# Reading a minibinder's interface with peptide deformylase

The starting design is an 80-residue helical minibinder that lays its first helix along one stretch of its target, peptide deformylase, and tucks its C-terminal tail in nearby. All structures and binding outcomes here come from computation, and none has been measured.

Target sequence: MVRRVRTYPDPVLLARCAPAGAADAERLVADLVDTMRALPRCVGLAAPQIGEPLRVAVVDCAVHPAATAGNGLLLLVNPVIVERAGSEVGREGCQSIPQYLVDVKRSRRIVVRSEWAPALAWCAGFEARAVQHELDHLEGVLILDRAAGARAIHRRPGAGAD

Starting binder: MTPEEILEKQFSLKLEEFEEFVKKKEEQGIKIKTPEDFQKILDDFEKEEPELFEKLFEFAKGVTSVEALRKKIFDSFFWI

Folding the sequences together gives this model.
């Protein structure tokens, strides 16, 4: 089911998410995928963004130019980053903060463990950035909290048309 | 505002025009599902809106190649 995306300063976005049980994870993965697919140009979504403070997220970076090494659709249930390497500043947009793009420092490569298949995923570049972004949501951390300097926050085109 | 802030503001404003270009293509039934789809839409943009493409290049601080410009557009365009 397509769900309403919550926007800052909705308090659900600031919550430290609880572990998801199997029944909740099945329902939330389906809703997150449906919601992500309904949003233009969206490649990741976390459960608190649909009002559910549980540790579930989805990522699909297939459109990215370097996607030939990517994992396709990642279904992340109770995920943990178990390895990190490198760092890179890159620009991030978030459906929950539509007004801004933020330059954020992330690890260039990660290994993420999840309770769902694939149990381990090796992610690099933009996919690694997307996964780290979604996992931050599970900790109540937003891209505004990770701005890479005084000039890292930029007004998103068209966001302030009101 | 610093010169860098002015360039970034101008880039963001011109990126809105690129987003309108993409919206028109999507309304015509074009879907962006693969890297090749995105590269194709950037090829069309450079051909059909050459003045706008050049302005994005001029306003992209530190960008010295078409490939670097395309990456900056991509990173600003997708939601994670």

On binder helix 1, E5 and E8 form salt bridges with target R151 and R91. Binder helices 2 and 4 meet the target loop at V63, H64 and P65, while the binder's tail, F78 to I80, reaches target R41, V43 and G93. Every mutation is in the binder, and each design is built on and compared with the incumbent, the best so far.

## F74Y

Q: Binder F74, on helix 4, rests against target V63, H64, P65 and F126. Does F74Y reduce affinity?

A: No, predicted affinity seems steady, and the incumbent stays. Y74 keeps target H64 and P65 and reaches A66, but leaves V63 and F126. Binder F78 picks up target H64. Exchanging one large ring for another apparently shuffles contacts without net gain.

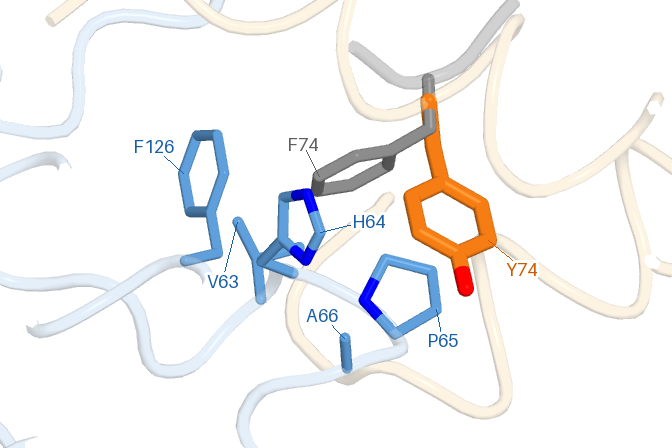
F74Y beside target V63, H64, P65, A66 and F126, with the old side chain gray, the new one orange and target residues blue. In every panel, a dashed line is a polar contact in that particular model; the text goes by what most predictions agree on, which may be fewer bonds.

## W79Q/I80S

Q: In the binder's tail, W79 lies against target R41, G93 to Q95, P98 and R156, and I80 nestles among V43, E92, F126, R129, A130 and H133. Both make backbone hydrogen bonds to the target. Does W79Q/I80S affect binding?

A: It seems to: predicted binding weakens sharply, and the pair is dropped. The binder can no longer be placed reliably. Losing hydrophobic bulk may unseat the tail, though the two mutations cannot be judged separately.

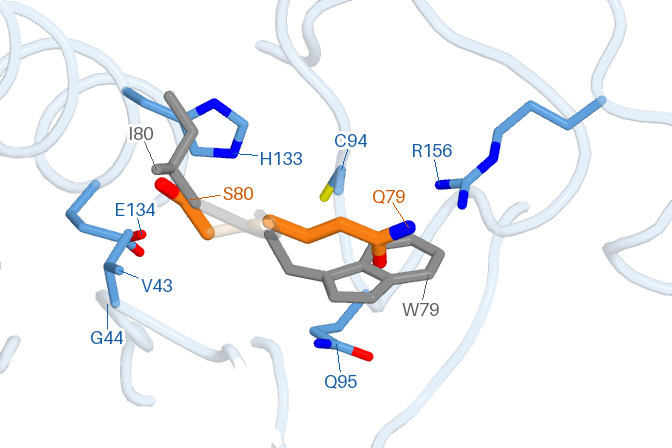
W79Q/I80S with target V43, G44, C94, Q95, H133, E134 and R156.

## F74A

Q: F74A removes the binder's ring beside target V63 to P65 and F126. What do you predict for target engagement?

A: Probably stronger engagement, and this design becomes the incumbent. A74 still touches target H64 and P65. Binder P35 gains target T68, binder Q39 gains P65, and binder F78 gains V43, although binder F77 loses its backbone hydrogen bond to target R41. A small side chain may let the surrounding surfaces settle together.

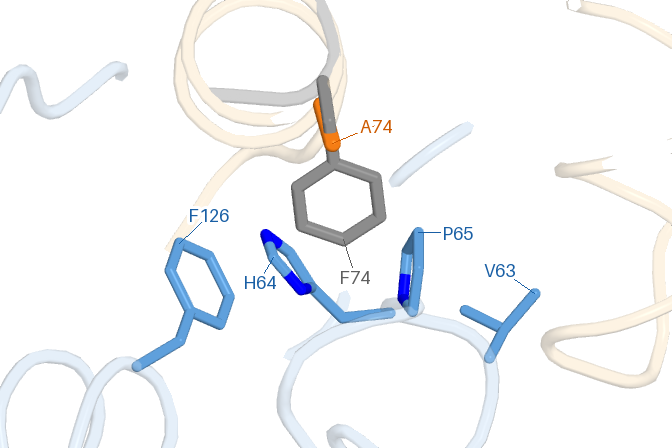
F74A with target V63, H64, P65 and F126.

## A74Q/F77W

Q: On binder helix 4, A74 touches target H64 and P65, and F77 leans on target R41. Is A74Q/F77W beneficial, detrimental or neutral?

A: Detrimental, by prediction, so the incumbent stands. The binder's position becomes too uncertain to read contacts from. Both side chains grow, and either could crowd the interface.

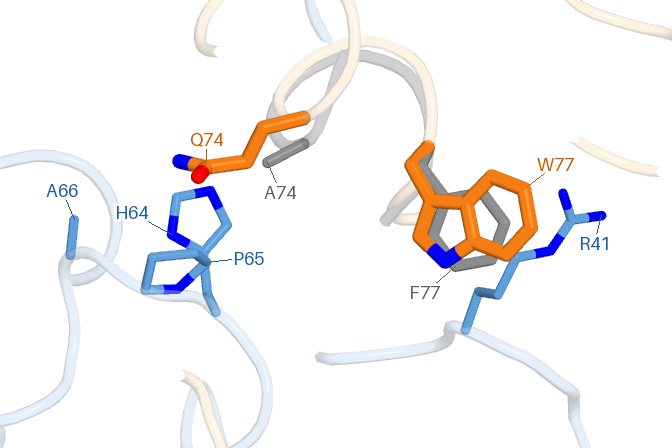
A74Q/F77W with target R41, H64, P65 and A66.

## S12L

Q: Binder S12, on helix 1, only grazes target H154, R155 and P157. Does S12L lower affinity?

A: No, predicted affinity increases, and L12 is carried forward. The leucine settles against target P157, and binder P35 gains target A62. A proline ring offers a nonpolar surface that leucine probably covers better than a short, polar serine can.

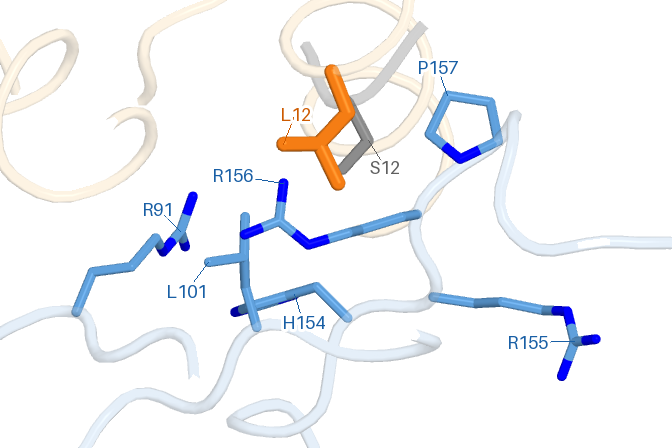
S12L with target R91, L101 and H154 to P157.

## W79M

Q: The backbone of binder W79 hydrogen-bonds to target R41 and V43, and the residue spans R41, G93 to Q95, P98 and R156. Does W79M make a difference?

A: It seems to: modelled binding improves, giving a new incumbent. M79 keeps the backbone bonds and the contacts with target R41 and G93 to Q95, giving up P98 and R156. A slimmer chain may fit more comfortably than a rigid double ring. Methionine also echoes the enzyme's substrates, which begin with formylmethionine.

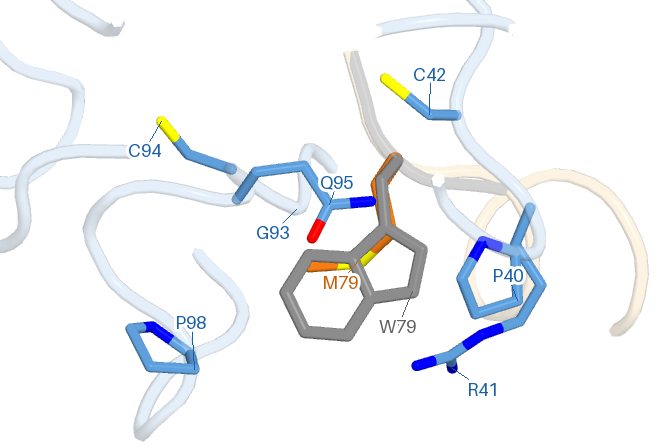
W79M with target P40, R41, C42, G93 to Q95 and P98.

## P35A/F38Y

Q: On binder helix 2, P35 now touches target A62, and F38 touches target P65. What follows from P35A/F38Y?

A: Engagement is predicted to strengthen, and both mutations are kept. A35 meets target V63, while Y38 stays on P65. Binder Q39 makes contact with target P65 as binder A74 loses it. Helix 2 may sit better along this loop, but neither mutation can claim the credit alone.

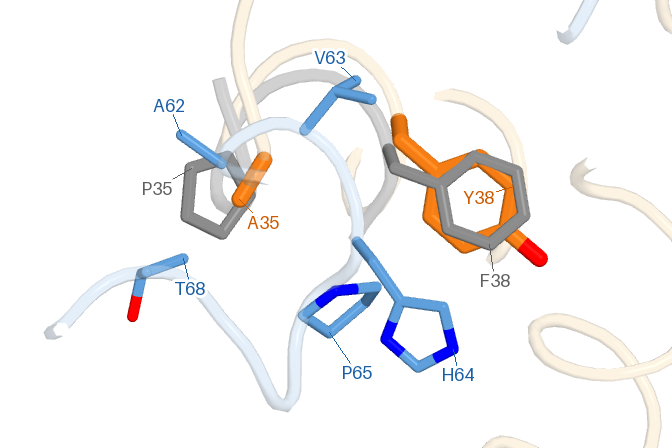
P35A/F38Y with target A62 to P65 and T68.

## M79L

Q: Binder M79 lies along target R41 and G93 to Q95. Which label suits M79L: beneficial, detrimental or neutral?

A: Neutral in the prediction, so M79 stays. L79 loses packing against target R41 and C94 but retains the backbone bonds to R41 and V43, and binder S76 gains a hydrogen bond to target R91. The backbone pairing may matter more than the side chain's exact shape.

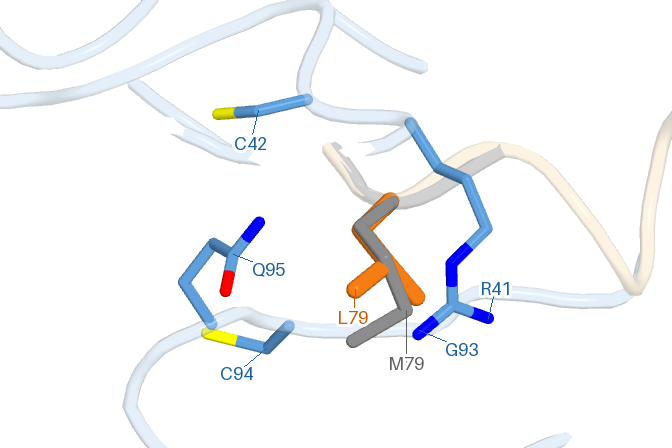
M79L with target R41, C42 and G93 to Q95.

## L13E/F77Y

Q: Binder L13, on helix 1, contacts target P157, and binder F77 contacts target R41. Does L13E/F77Y cost affinity?

A: No, computed affinity rises, and both mutations join the incumbent. E13 and Y77 keep the same partners, while binder E16 loses its hydrogen bond to the backbone of target G158. These contacts do not explain the gain. Added polarity might suit an arginine-rich surface, but the individual contributions are unknown.

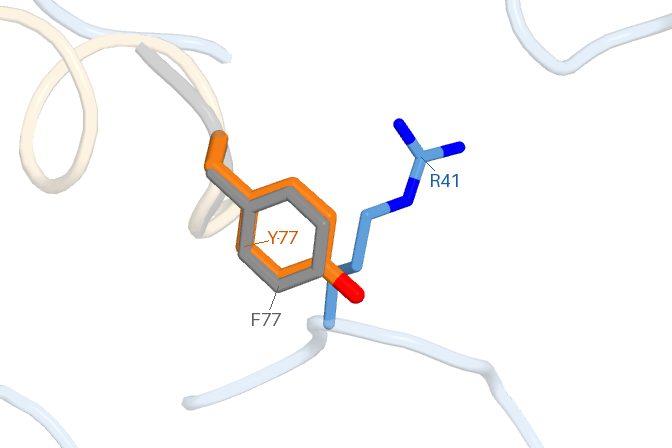
F77Y beside target R41.

## P3A/A35P

Q: Binder P3, on helix 1, has no lasting target contact, and binder A35 touches target V63. Does P3A/A35P affect binding?

A: It appears to: predicted binding weakens, and neither mutation is kept. A3 stays clear of the target, while P35 touches target V63 and T68. Target P65 trades its contact with binder Q39 for one with binder A74. The reversal fits a preference for alanine at 35, although P3A could also contribute.

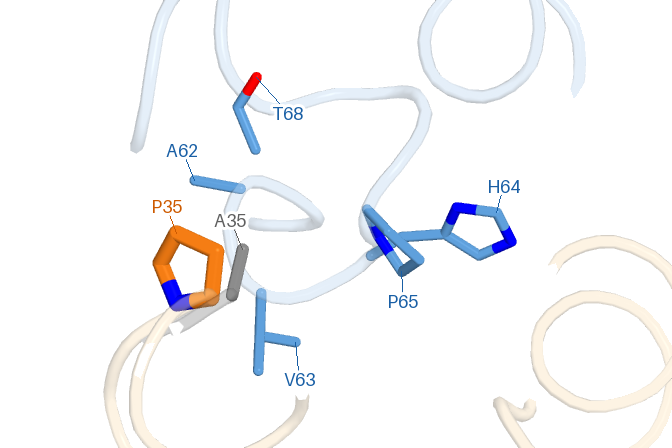
A35P with target A62 to P65 and T68.

## E4R/I32K

Q: Binder E4, on helix 1, brushes target R151, and binder I32, in a loop, brushes target V63. What should E4R/I32K do to engagement?

A: Probably weaken it, so the incumbent holds. K32 hydrogen-bonds to the backbone of target P40, and binder L12 gains target L101, but R4 puts positive charge near target R151. Repulsion is a plausible cause, though this pair cannot isolate it.

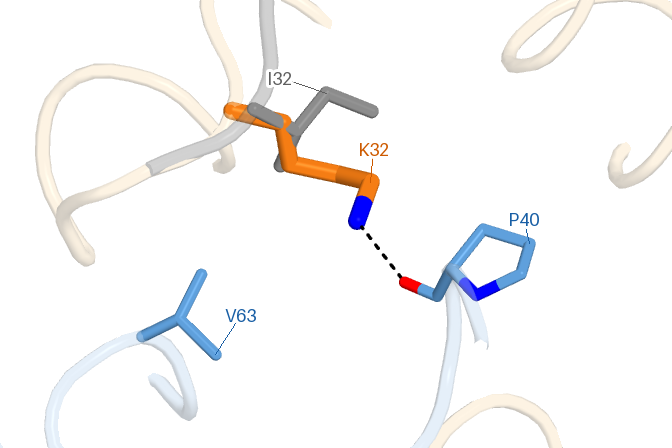
I32K with target P40 and V63.

## T2S

Q: Binder T2, just ahead of helix 1, rests on target R151. Is T2S beneficial, detrimental or neutral?

A: It is predicted to be neutral, and T2 remains. Without threonine's methyl group, S2 only skims target R151, suggesting that this peripheral contact contributes little.

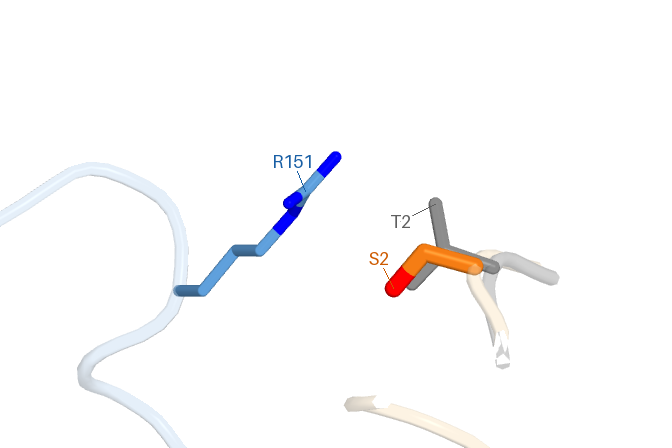
T2S beside target R151.

## K33E

Q: Binder K33 sits in a loop, in marginal contact with target V63. Does the charge reversal K33E reduce affinity?

A: No, modelled affinity holds level, and the incumbent is unchanged. E33 is just as loosely associated with target V63. Charge probably matters little at a position with no charged target partner.

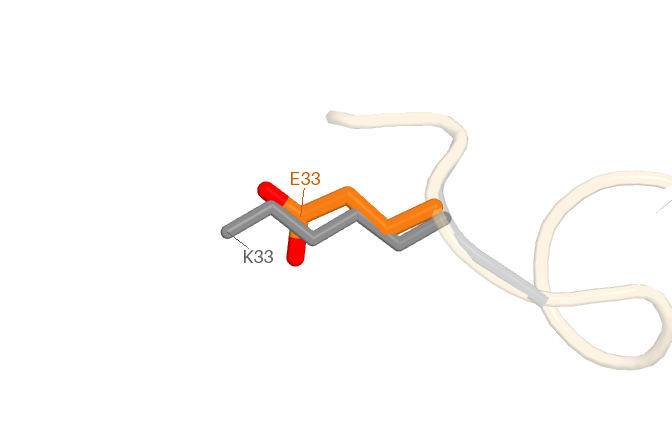
K33E, with no target residue near enough to draw.

## M79R

Q: Binder M79 pairs its backbone with target R41 and V43 and lies beside G93 to Q95. Does M79R alter binding?

A: It doesn't appear to in the prediction, and M79 is retained. R79 preserves the backbone bonds and the packing, while bringing its charge close to target R41 and R156. Arginine's long aliphatic stem may stand in for methionine well enough to make the like charges tolerable.

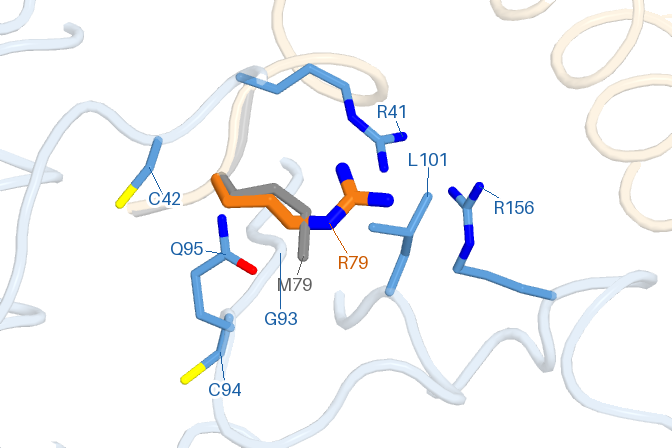
M79R with target R41, C42, G93 to Q95, L101 and R156.

## E8Y

Q: Binder E8, on helix 1, forms a salt bridge with target R91 and touches H154. What consequence do you expect from E8Y?

A: Probably weaker engagement, so E8 stays. Y8 hydrogen-bonds to target R91 and D103 and lies against R91, L101 and H154, and binder E16 regains its bond to target G158. Even this broader contact apparently fails to repay the lost salt bridge.

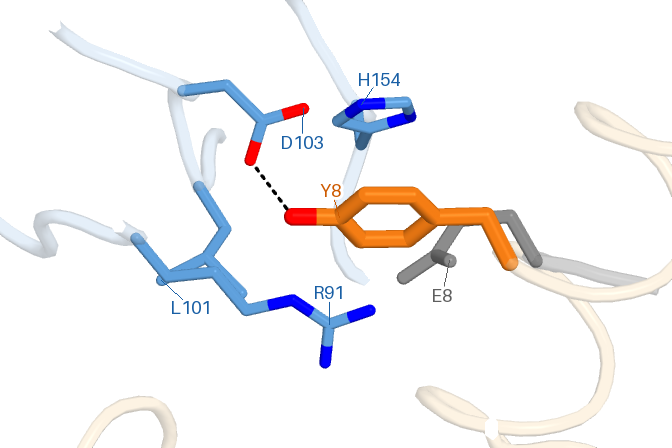
E8Y with target R91, L101, D103 and H154.

## A74R

Q: Binder A74 now touches only H64 on the target. Would you call A74R beneficial, detrimental or neutral?

A: The prediction is detrimental, and A74 is kept. R74 reaches target H64 and P65, binder L12 gains target L101, and binder A35 swaps its packing on target V63 for a backbone bond with A62. However, binder D75 loses its hydrogen bond to target H64, and binder F78 leaves target V43. As with the aromatic rings here, bulk seems to displace useful neighboring contacts.

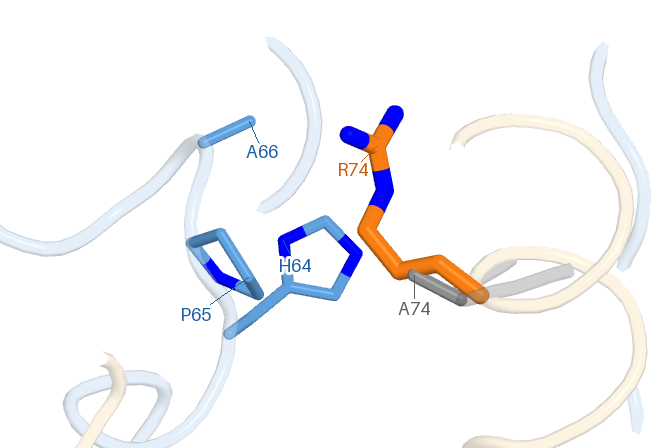
A74R with target H64, P65 and A66.

## Y38V/I80D

Q: Binder Y38 lies against target P65. Binder I80 sits among target V43, E92, F126, R129, A130 and H133, with backbone bonds to G93 and H133. Does Y38V/I80D reduce affinity?

A: Yes, predicted affinity falls steeply, and the design is set aside. No dependable binding arrangement emerges. Aspartate would bring charge into a partly hydrophobic pocket beside target E92, a likely penalty, although losing the ring at binder position 38 may also matter.

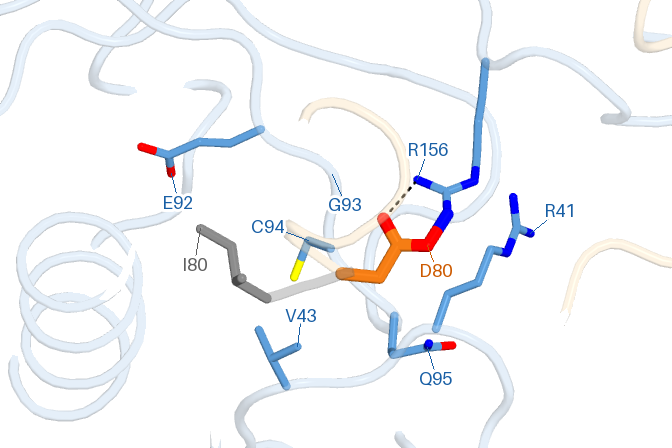
I80D with target R41, V43, E92 to Q95 and R156.

## What the target asks of a binder

The best design carries S12L/L13E/P35A/F38Y/F74A/F77Y/W79M. It is predicted to bind far better than the start, with a confidently modelled interface.

Final binder: MTPEEILEKQFLEKLEEFEEFVKKKEEQGIKIKTAEDYQKILDDFEKEEPELFEKLFEFAKGVTSVEALRKKIADSYFMI

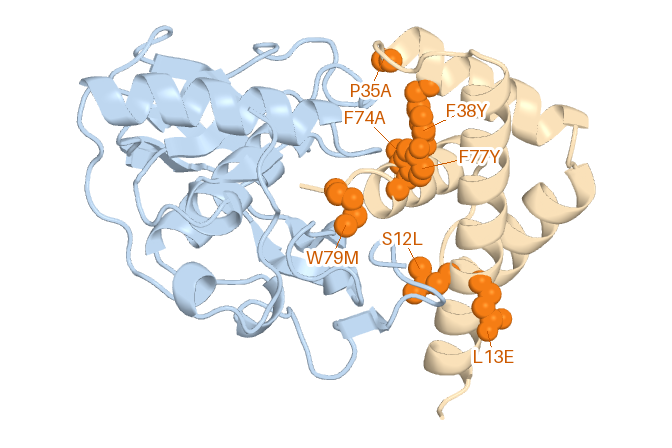
The final complex, with the target pale blue, the binder pale orange and side chains that differ from the start as orange spheres.

The predictions favor a tail whose backbone pairs with target R41, V43 and G93. Binder I80 fills the pocket by target V43, F126 and A130, and both designs placing a small polar or charged residue there fare far worse, though each carries a second mutation. At binder position 79, methionine is favored over tryptophan, with leucine and arginine doing about as well as methionine.

Along binder helix 1, the predictions favor leucine at 12 against target P157 and glutamate at 8 opposite target R91. Binder E5 also forms a salt bridge with target R151, and binder E19 with target R41 and R156, although neither position is varied.

Beside the target loop from V63 to P65, the predictions favor alanine at binder position 74, leaving room for binder D75 and F78 to reach the target. Binder A35 with Y38, and E13 with Y77, are supported only as pairs, while positions 2 and 33 tolerate the changes tried.

The computed outcomes argue against bulk at binder position 74, against trading the salt bridge at 8 for broader contact and, more tentatively, against positive charge near target R151 or a polar residue at binder position 80.